# Mutations in an antibody Fv directed at a UPF0175 family protein

Target, a UPF0175 family protein from Bacteroidota: MGILITDQMLTQANVPEAQMRLELAIFLFEKQLYTLGKAAELAQVHQFVLQKELARREIPMHYNEEDYQQDLLTLQRLSEKE

Starting Fv: VH: EVQLLESGGGLVQPGGSLRLSCAASGFISRYAEMMWVRQAPGKGLEWVSGIIIIFGSTVYADSVKGRFTISRDNSKNTLYLQMNSLRAEDTAVYYCAYDNLGRGGEGAEVIWGQGTMVTVSS VL: DIQMTQSPSTLSASVGDRVTITCRASQSIFDYLAWYQQKPGKAPKLLIYKASSLESGVPSRFSGSGSGTEFTLTISSLQPDDFATYYCQQLFSFETFGQGTKVEIK

A model of the two together, with the target as the first chain:
């Protein structure tokens, strides 16, 4: 069961669908409900693009499971270089 | 006011490497993006790579993926472009650019350096 | 990648003419579009940011309009200093450029 935002509702609010997707994605990411990856998927943009929008809004990154997995990969890369 | 000065360009043989530097002066917002943009002689502008300072996230044009690496030294306020496996088509003036990613009335101010010439030729 | 299509590629005009250059994005970039002027041997100079905001020090004969996927740069009365190449750049995503419009003396 989900929430449906119809074309009529978007027209009445004068908000393009792409804008609504981006706003929802940012809300879910900022509230730590979605990972960066899931938020970017909802917004239908590359993760870098979402990060640019977060930077424009001065919204900090927060630590999550995806960040943890990335940290493990980074530590492995650092140990392999030395 | 942000000012940018590129250096490190020169003549290099195909397959060679160069490291470009972009020294930034003035206040650099941690929420800004820095990028490299190039222009081959007589051609248009081509975005090469970007980095979002606060996140450290990097992205590359398909034409340079796997060969070029963008990086930044926060202590020196300097952006780098490591260029490996250079090809003749990489010949261009390379510009460093700074985008404040501003919001509201100030908007995004995109500041450019003067450029540094890279020539890849036998 | 967001493709930027700029037209025309070359434009011949006389001093005093009204000049219009268009830029189309392959998908919405909202208002994250900049216009640049470039003269030979020089770095690009920012004219317009956020589609319609005039950069400080740029003459008021330059104006920008549009949002979403369609954007226009207008020079209301072309001056000798305005013969140059003009580029649009989208700043929403990976900063791609239009191919440029060369404005030449008729």
């Amino acid at each position: 069961m989900g929430i449906l935002i119809t074309d009529q509702m978007l027209t009445q609010a004068n908000v393009p669908e792409a804008q609504m997707r981006l706003e929802l994605a940012i809300f879910l990411f900022e509230k730590q409900l979605y990972t960066l990856g899931k938020a970017a998927e909802l917004a239908q943009v590359h993760q870098f693009v979402l990060q640019k929008e977060l930077a424009r809004r001065e919204i900090p990154m927060h630590y999550n499971e995806e960040d943890y997995q990335q940290d493990l990969l980074t530590l492995q890369r650092l140990s392999e270089k030395e | 006011e942000v000012q940018l000065l590129e250096s490190g360009g020169g003549l290099v043989q195909p397959g060679g490497s160069l490291r470009l530097s972009c020294a930034a002066s003035g206040f650099i917002s941690r929420y800004a993006e820095m990028m490299w943009v190039r222009q081959a002689p007589g051609k248009g502008l081509e975005w090469v790579s970007g980095i979002i300072i606060i996140f450290g996230s990097t992205v590359y044009a398909d034409s340079v993926k796997g060969r070029f690496t963008i990086s930044r030294d926060n202590s020196k306020n300097t952006l780098y472009l490591q260029m490996n496996s250079l090809r003749a088509e990489d010949t261009a003036v390379y510009y460093c650019a700074y985008d404040n990613l501003g919001r509201g009335g100030e908007g995004a101010e995109v500041i450019w350096g003067q450029g540094t010439m890279v020539t890849v030729s036998s | 990648d967001i493709q930027m299509t700029q037209s025309p590629s070359t434009l011949s005009a006389s001093v005093g003419d009204r000049v219009t250059i268009t830029c189309r994005a392959s998908q919405s970039i909202f208002d994250y579009l900049a216009w640049y002027q470039q003269k030979p041997g020089k770095a690009p100079k920012l004219l317009i940011y956020k589609a319609s905001s005039l950069e400080s020090g740029v003459p008021s004969r330059f104006s920008g309009s549009g949002s979403g996927t369609e954007f226009t740069l207008t020079i209301s009365s072309l001056q000798p200093d305005d013969f140059a190449t003009y580029y649009c750049q989208q700043l929403f995503s990976f900063e791609t450029f239009g191919q440029g419009t060369k404005v030449e003396i008729k």

The site is largely helical and centres on target residues F48, Q51, K52, A55 and R56, bordered by the loop residues H46, E58 and M61. Binder residues carry the prefix H: (heavy chain) or L: (light chain), and target residues have none. Numbering is sequential along each chain. All structures are computed, as is every judgement that a mutation strengthens, weakens or maintains binding; nothing is measured. Each mutant is made from the best design so far, called the parent.

## H:Y31F, H:N100G, H:E106D and H:E109I

In the starting design, H:Y31 of CDR-H1 lies against A55 and E58, while the three CDR-H3 residues make no stable contact. With these four mutations, predicted binding goes down. The mutant cannot be placed reliably on the target, so contacts offer no explanation.

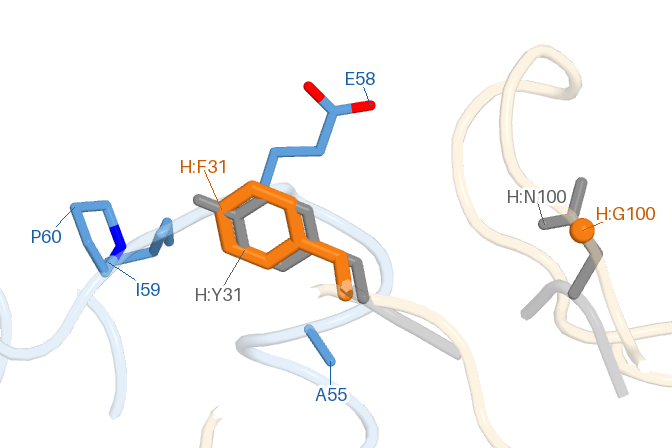
H:Y31F and H:N100G near A55, E58, I59 and P60, with old side chains in gray, new ones in orange and target residues in blue. Only one of the repeated predictions is pictured each time, with dashes for its possible hydrogen bonds; the discussion ignores those that don't recur across predictions.

## H:Y31V, H:L101E, H:R103Y and L:F94H

H:Y31 touches A55 and E58, and L:F94 rests on H46 and F48. H:L101 and H:R103 both meet R56, the latter also hydrogen bonding to its backbone. The modelled interaction loses much strength against the parent. No dependable pose emerges, and replacing four contacting residues at once may remove too much of the interface.

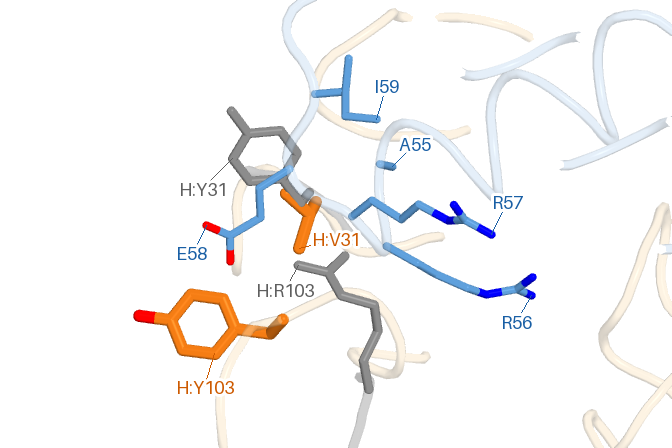
H:Y31V and H:R103Y beside the target segment from A55 to I59.

## H:E33F

H:E33, in CDR-H1, forms a salt bridge with K52. The change to phenylalanine is predicted to help, and the mutant becomes the parent. The new ring sits against F48, suggesting that nonpolar contact is worth more at this position than the charge pair. K52 still has an acidic partner in L:E95.

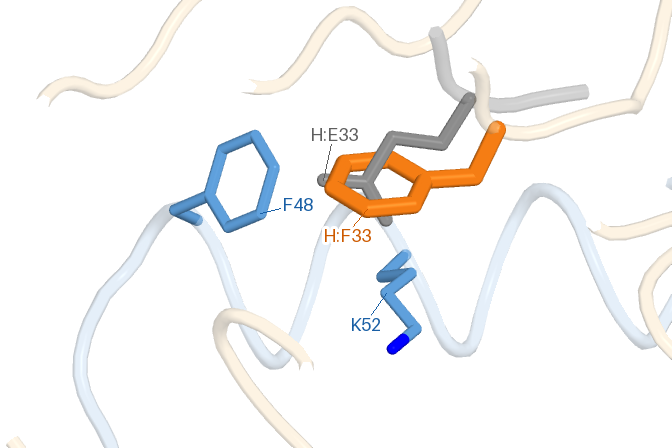
H:E33F with target residues F48 and K52.

## H:I52L, H:D99E, H:G105S and L:E95G

H:I52 of CDR-H2 contacts F48, Q51 and K52, and L:E95 of CDR-L3 forms a salt bridge with K52. H:D99 and H:G105, in CDR-H3, have no lasting contacts. Together the mutations help predicted binding, and all four are carried forward.

H:L52 keeps the same neighbours, while H:S105 and L:G95 do not engage the target. The salt bridge to K52 now comes from H:E99, whose extra methylene plausibly supplies the reach. H:R103 trades its salt bridge with E58 and its hydrogen bonds to the A55 and R56 backbone for a bond from its own backbone to E58. No one mutation can be credited.

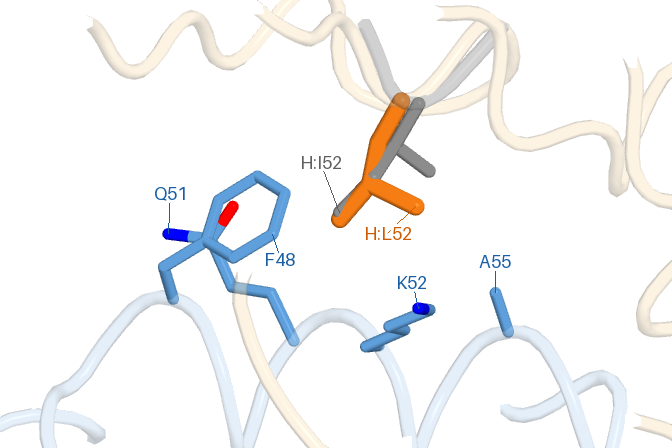
H:I52L among F48, Q51, K52 and A55.

## L:F92I

L:F92, in CDR-L3, covers a nonpolar patch formed by L22, V45 and V49. Isoleucine hardly moves predicted binding, and the parent is kept. L:I92 reaches only V49; elsewhere L:Y32 gains a hydrogen bond to E53 and H:F55 loses contact with A55. Either these changes offset each other or full coverage of the patch is dispensable.

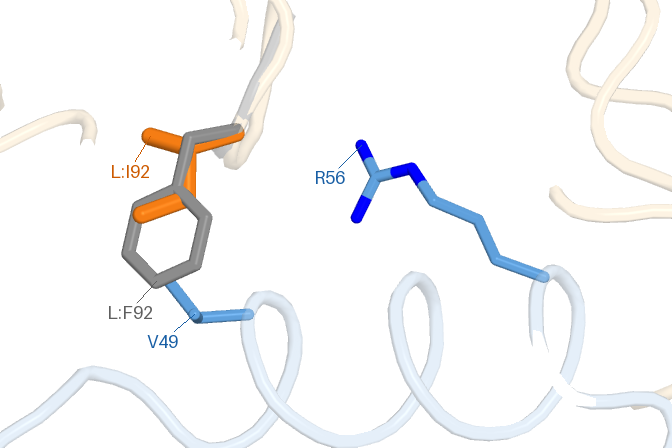
L:F92I near V49 and R56, with the parent superimposed on the new pose.

## H:Y31K, H:L52A, L:Y32H and L:F94V

In the parent, H:Y31 meets A55 and E58, H:L52 meets F48, Q51 and K52, L:Y32 lies along R56, and L:F94 covers H46 and F48. With these mutations the complex is expected to form less readily.

The pose shifts. H:K31 gains a salt bridge with E58 and L:H32 stays on R56, but H:A52 only grazes F48 and Q51, and L:V94 loses F48. Reduced packing around F48 is a likely cause, although the mutations are not separated.

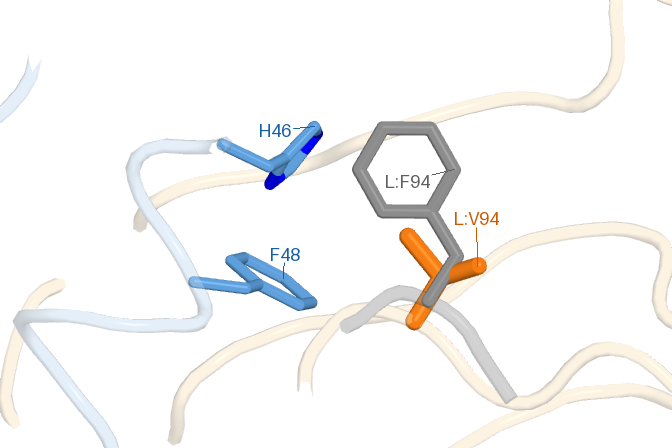
L:F94V near H46 and F48, with the parent superimposed on the new pose.

## H:G102W

H:G102, in CDR-H3, makes only glancing contact with A55, R56 and E58. Computed binding drops with tryptophan. H:W102 lies against E58 and hydrogen bonds to it, but neighbouring H:R103 loses both its packing and its backbone hydrogen bond there. The bulky ring appears to displace better contacts than it provides.

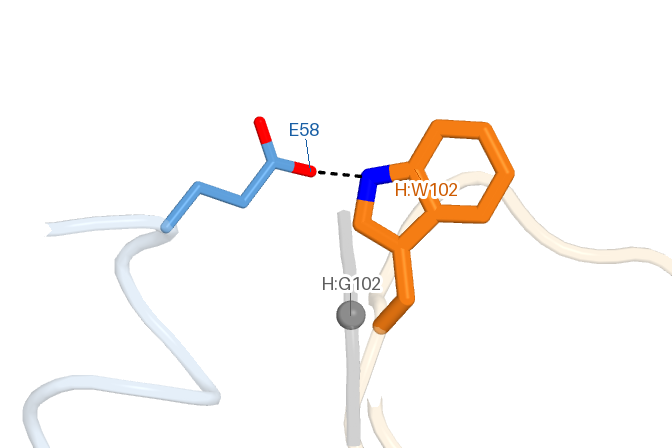
H:G102W beside E58, with the parent overlaid on the new pose.

## L:S93G

L:S93, in CDR-L3, hydrogen bonds to K52 through its backbone. The modelled interaction gains strength with glycine, and this mutant becomes the parent. The backbone bond, which needs no side chain, persists, and adjacent L:F94 adds a contact with V49. Glycine's conformational freedom may let the loop settle closer to the helix.

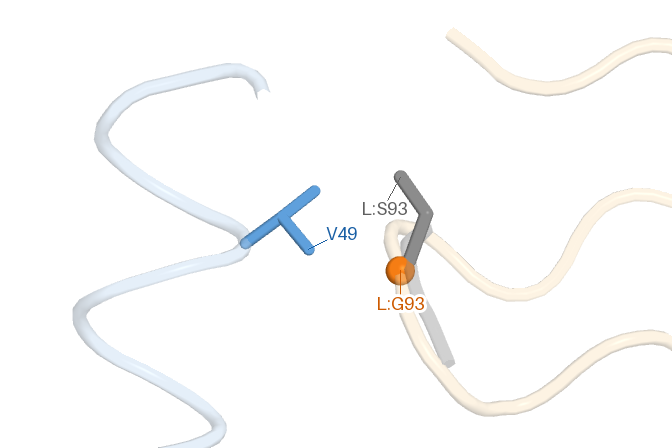
L:S93G near target residue V49.

## H:S57Y

H:S57, in CDR-H2, touches F48 and hydrogen bonds to Q51. The change to tyrosine is predicted to hurt. H:Y57 touches both residues but lacks the hydrogen bond, and L:F94 loses V49. A short side chain probably positions a hydroxyl better for Q51.

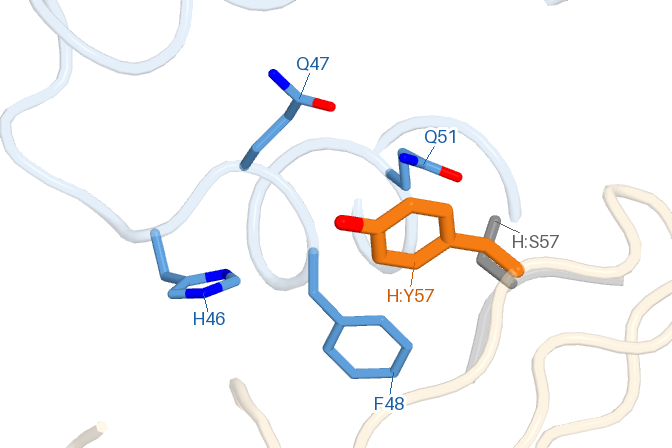
H:S57Y with H46, Q47, F48 and Q51.

## H:Y31H

H:Y31 rests against A55 and E58. Histidine here leaves predicted binding about the same, so tyrosine stays. H:H31 retains contact with E58 and hydrogen bonds to the A55 backbone, which suggests that either polar ring can serve at this edge of the site.

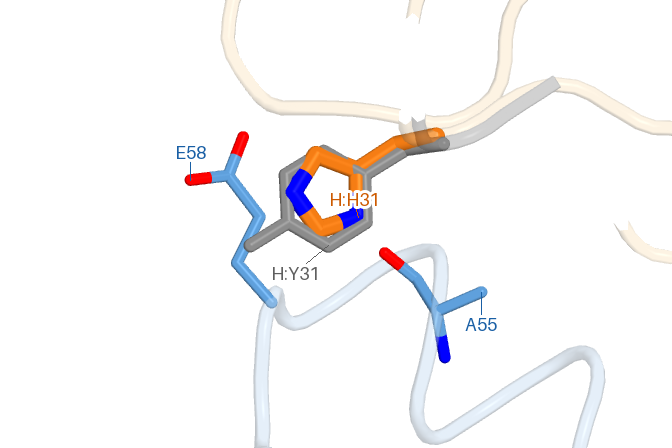
H:Y31H beside A55 and E58.

## H:S57Q, H:E99D, H:L101A and L:F92Y

H:S57 hydrogen bonds to Q51, H:E99 pairs with K52, H:L101 lies against K52 and R56, and L:F92 covers L22, V45 and V49. This combination greatly impairs predicted binding.

H:D99 keeps the salt bridge, so glutamate's extra length is not essential for it in this background. However, H:Q57 lacks the Q51 hydrogen bond, H:A101 scarcely reaches R56, and L:Y92 retains only V49 of its patch. H:R103 also releases R57 and E58. These losses probably add up.

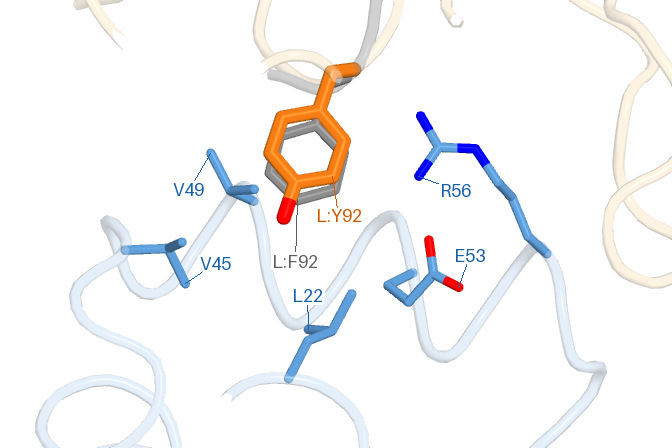
L:F92Y among L22, V45, V49, E53 and R56.

## H:Y31K, H:S57T, L:Y32W and L:F92Y

H:Y31 contacts A55 and E58, H:S57 contacts F48 and Q51, and L:Y32 contacts R56. L:F92 covers its nonpolar patch and bonds to R56 through its backbone. The mutant complex is expected to form less readily than the parent's.

H:K31 pairs with E58, H:T57 preserves the Q51 hydrogen bond and L:W32 remains on R56. L:Y92 loses L22, V45 and the R56 bond, and H:R103 again loses R57 and E58. These losses may outweigh the new salt bridge, though the isoleucine mutant suggests that losing L22 and V45 is tolerable in itself.

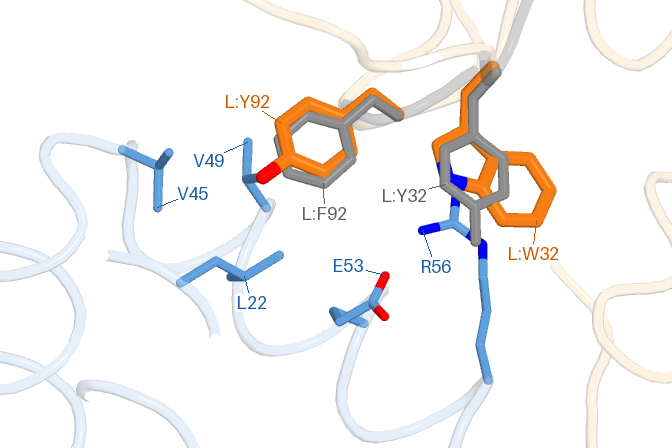
L:F92Y and L:Y32W with L22, V45, V49, E53 and R56.

## H:L52Q

H:L52 sits against F48, Q51 and K52 at the centre of the site. With glutamine, predicted binding falls sharply. H:Q52 hydrogen bonds to Q51 but leaves K52, and the pose shifts. The light chain gains contacts with E53 and R56, while H:Y31 loses A55 and E58 and H:F55 loses L54. A polar amide seems unable to seat the heavy chain as a branched nonpolar side chain does.

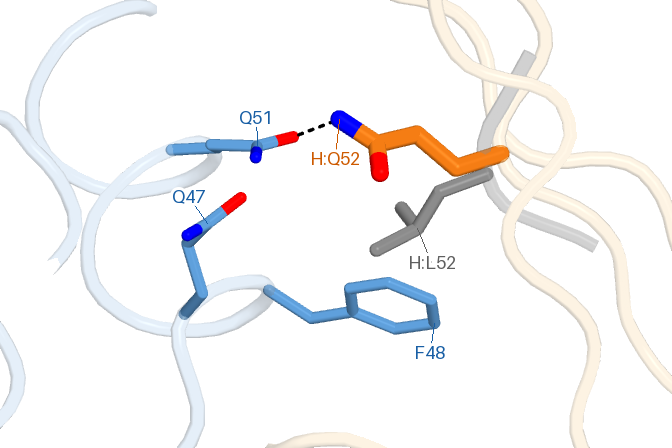
H:L52Q near Q47, F48 and Q51, with the parent superimposed on the new pose.

## H:F55H, H:S57D, H:G102S and L:L91W

H:F55 of CDR-H2 spans Q51, L54, A55 and M61, and H:S57 hydrogen bonds to Q51. H:G102 brushes R56 and E58, while the L:L91 backbone bonds to K52 and R56. The modelled interaction is far weaker than the parent's.

H:D57 and L:W91 preserve the hydrogen bonds, but H:H55 touches only M61. Next to H:S102, H:R103 loses R57 and E58. Reduced nonpolar coverage and a disturbed CDR-H3 are both plausible causes.

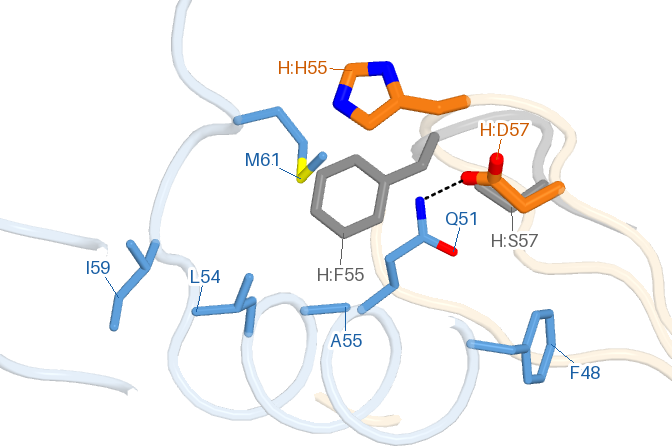
H:F55H and H:S57D with F48, Q51, L54, A55, I59 and M61.

## H:F33M

H:F33 contacts F48 and K52 in the parent. Methionine is predicted to make little difference and is not adopted. It touches the same two residues, implying that this position benefits from nonpolar bulk without requiring an aromatic ring.

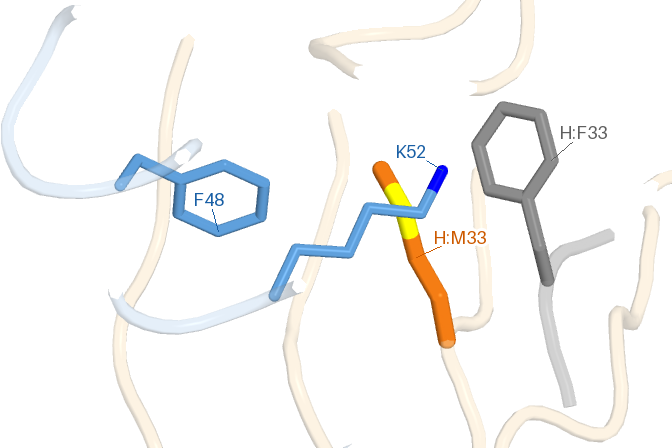
H:F33M beside F48 and K52.

## H:E99K, L:Y32F, L:F92Y and L:F94G

H:E99 pairs with K52 and L:Y32 lies along R56. L:F92 and L:F94 together cover L22, V45, H46, F48 and V49. These mutations severely hurt predicted binding.

The Fv adopts a different pose, with L:F32 on L72, L73 and Q76, L:Y92 on Q69, and L:G94 grazing Y68. H:K99 finds no stable partner. Placing a positive charge near K52 while removing a ring from F48 probably disfavours the original site.

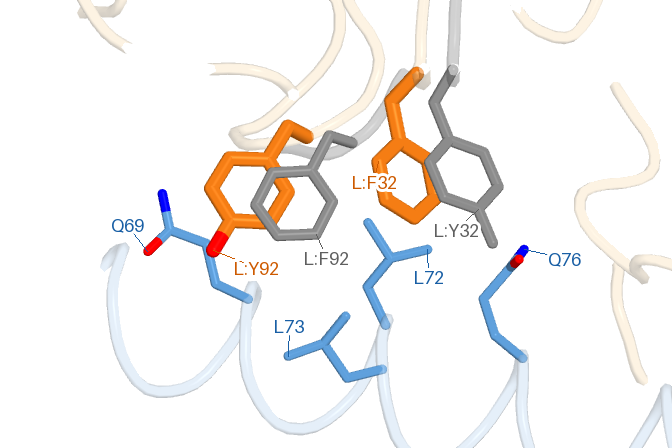
L:F92Y and L:Y32F near Q69, L72, L73 and Q76, with the parent overlaid on the new pose.

## The design with H:E33F, H:I52L, H:D99E, H:G105S, L:S93G and L:E95G

The best design overall carries these six mutations. Its interface is modelled with confidence, and it is predicted to bind far better than the starting Fv.

Final sequence: VH: EVQLLESGGGLVQPGGSLRLSCAASGFISRYAFMMWVRQAPGKGLEWVSGILIIFGSTVYADSVKGRFTISRDNSKNTLYLQMNSLRAEDTAVYYCAYENLGRGSEGAEVIWGQGTMVTVSS VL: DIQMTQSPSTLSASVGDRVTITCRASQSIFDYLAWYQQKPGKAPKLLIYKASSLESGVPSRFSGSGSGTEFTLTISSLQPDDFATYYCQQLFGFGTFGQGTKVEIK

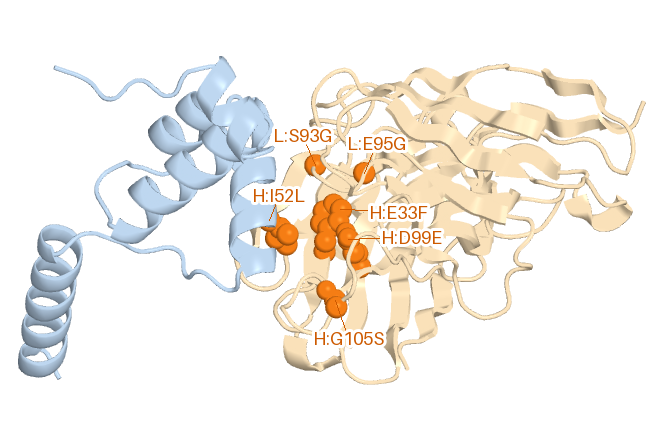
The final complex, with the target in pale blue, the binder in pale orange and side chains that differ from the start as orange spheres.

## What the target wants from a binder

The predictions favour nonpolar packing around F48. The clearest evidence is for phenylalanine or methionine at H:33 and for leucine over glutamine at H:52. H:V59 and L:F94 complete this cluster, and H:F55 extends the coverage to L54 and M61.

Favoured models also give K52 an acidic partner at H:99 and backbone hydrogen bonds from L:91 and L:93, where glycine is preferred to serine. H:L101 and L:Y32 lie against R56, a small serine at H:57 bonds to Q51, and glycine at H:102 appears to leave H:R103 free to engage R57 and E58. There is some latitude at H:31, which accepts histidine, and at L:92, which accepts isoleucine.

The predictions argue against large aromatics at H:57 or H:102 and a polar side chain at H:52. With less certainty, because the evidence comes from combined mutations, they also disfavour shrinking H:52, H:55, H:101 or L:94, tyrosine at L:92, and a positive charge at H:99. A new hydrogen bond or salt bridge is not expected to pay off when it costs established packing.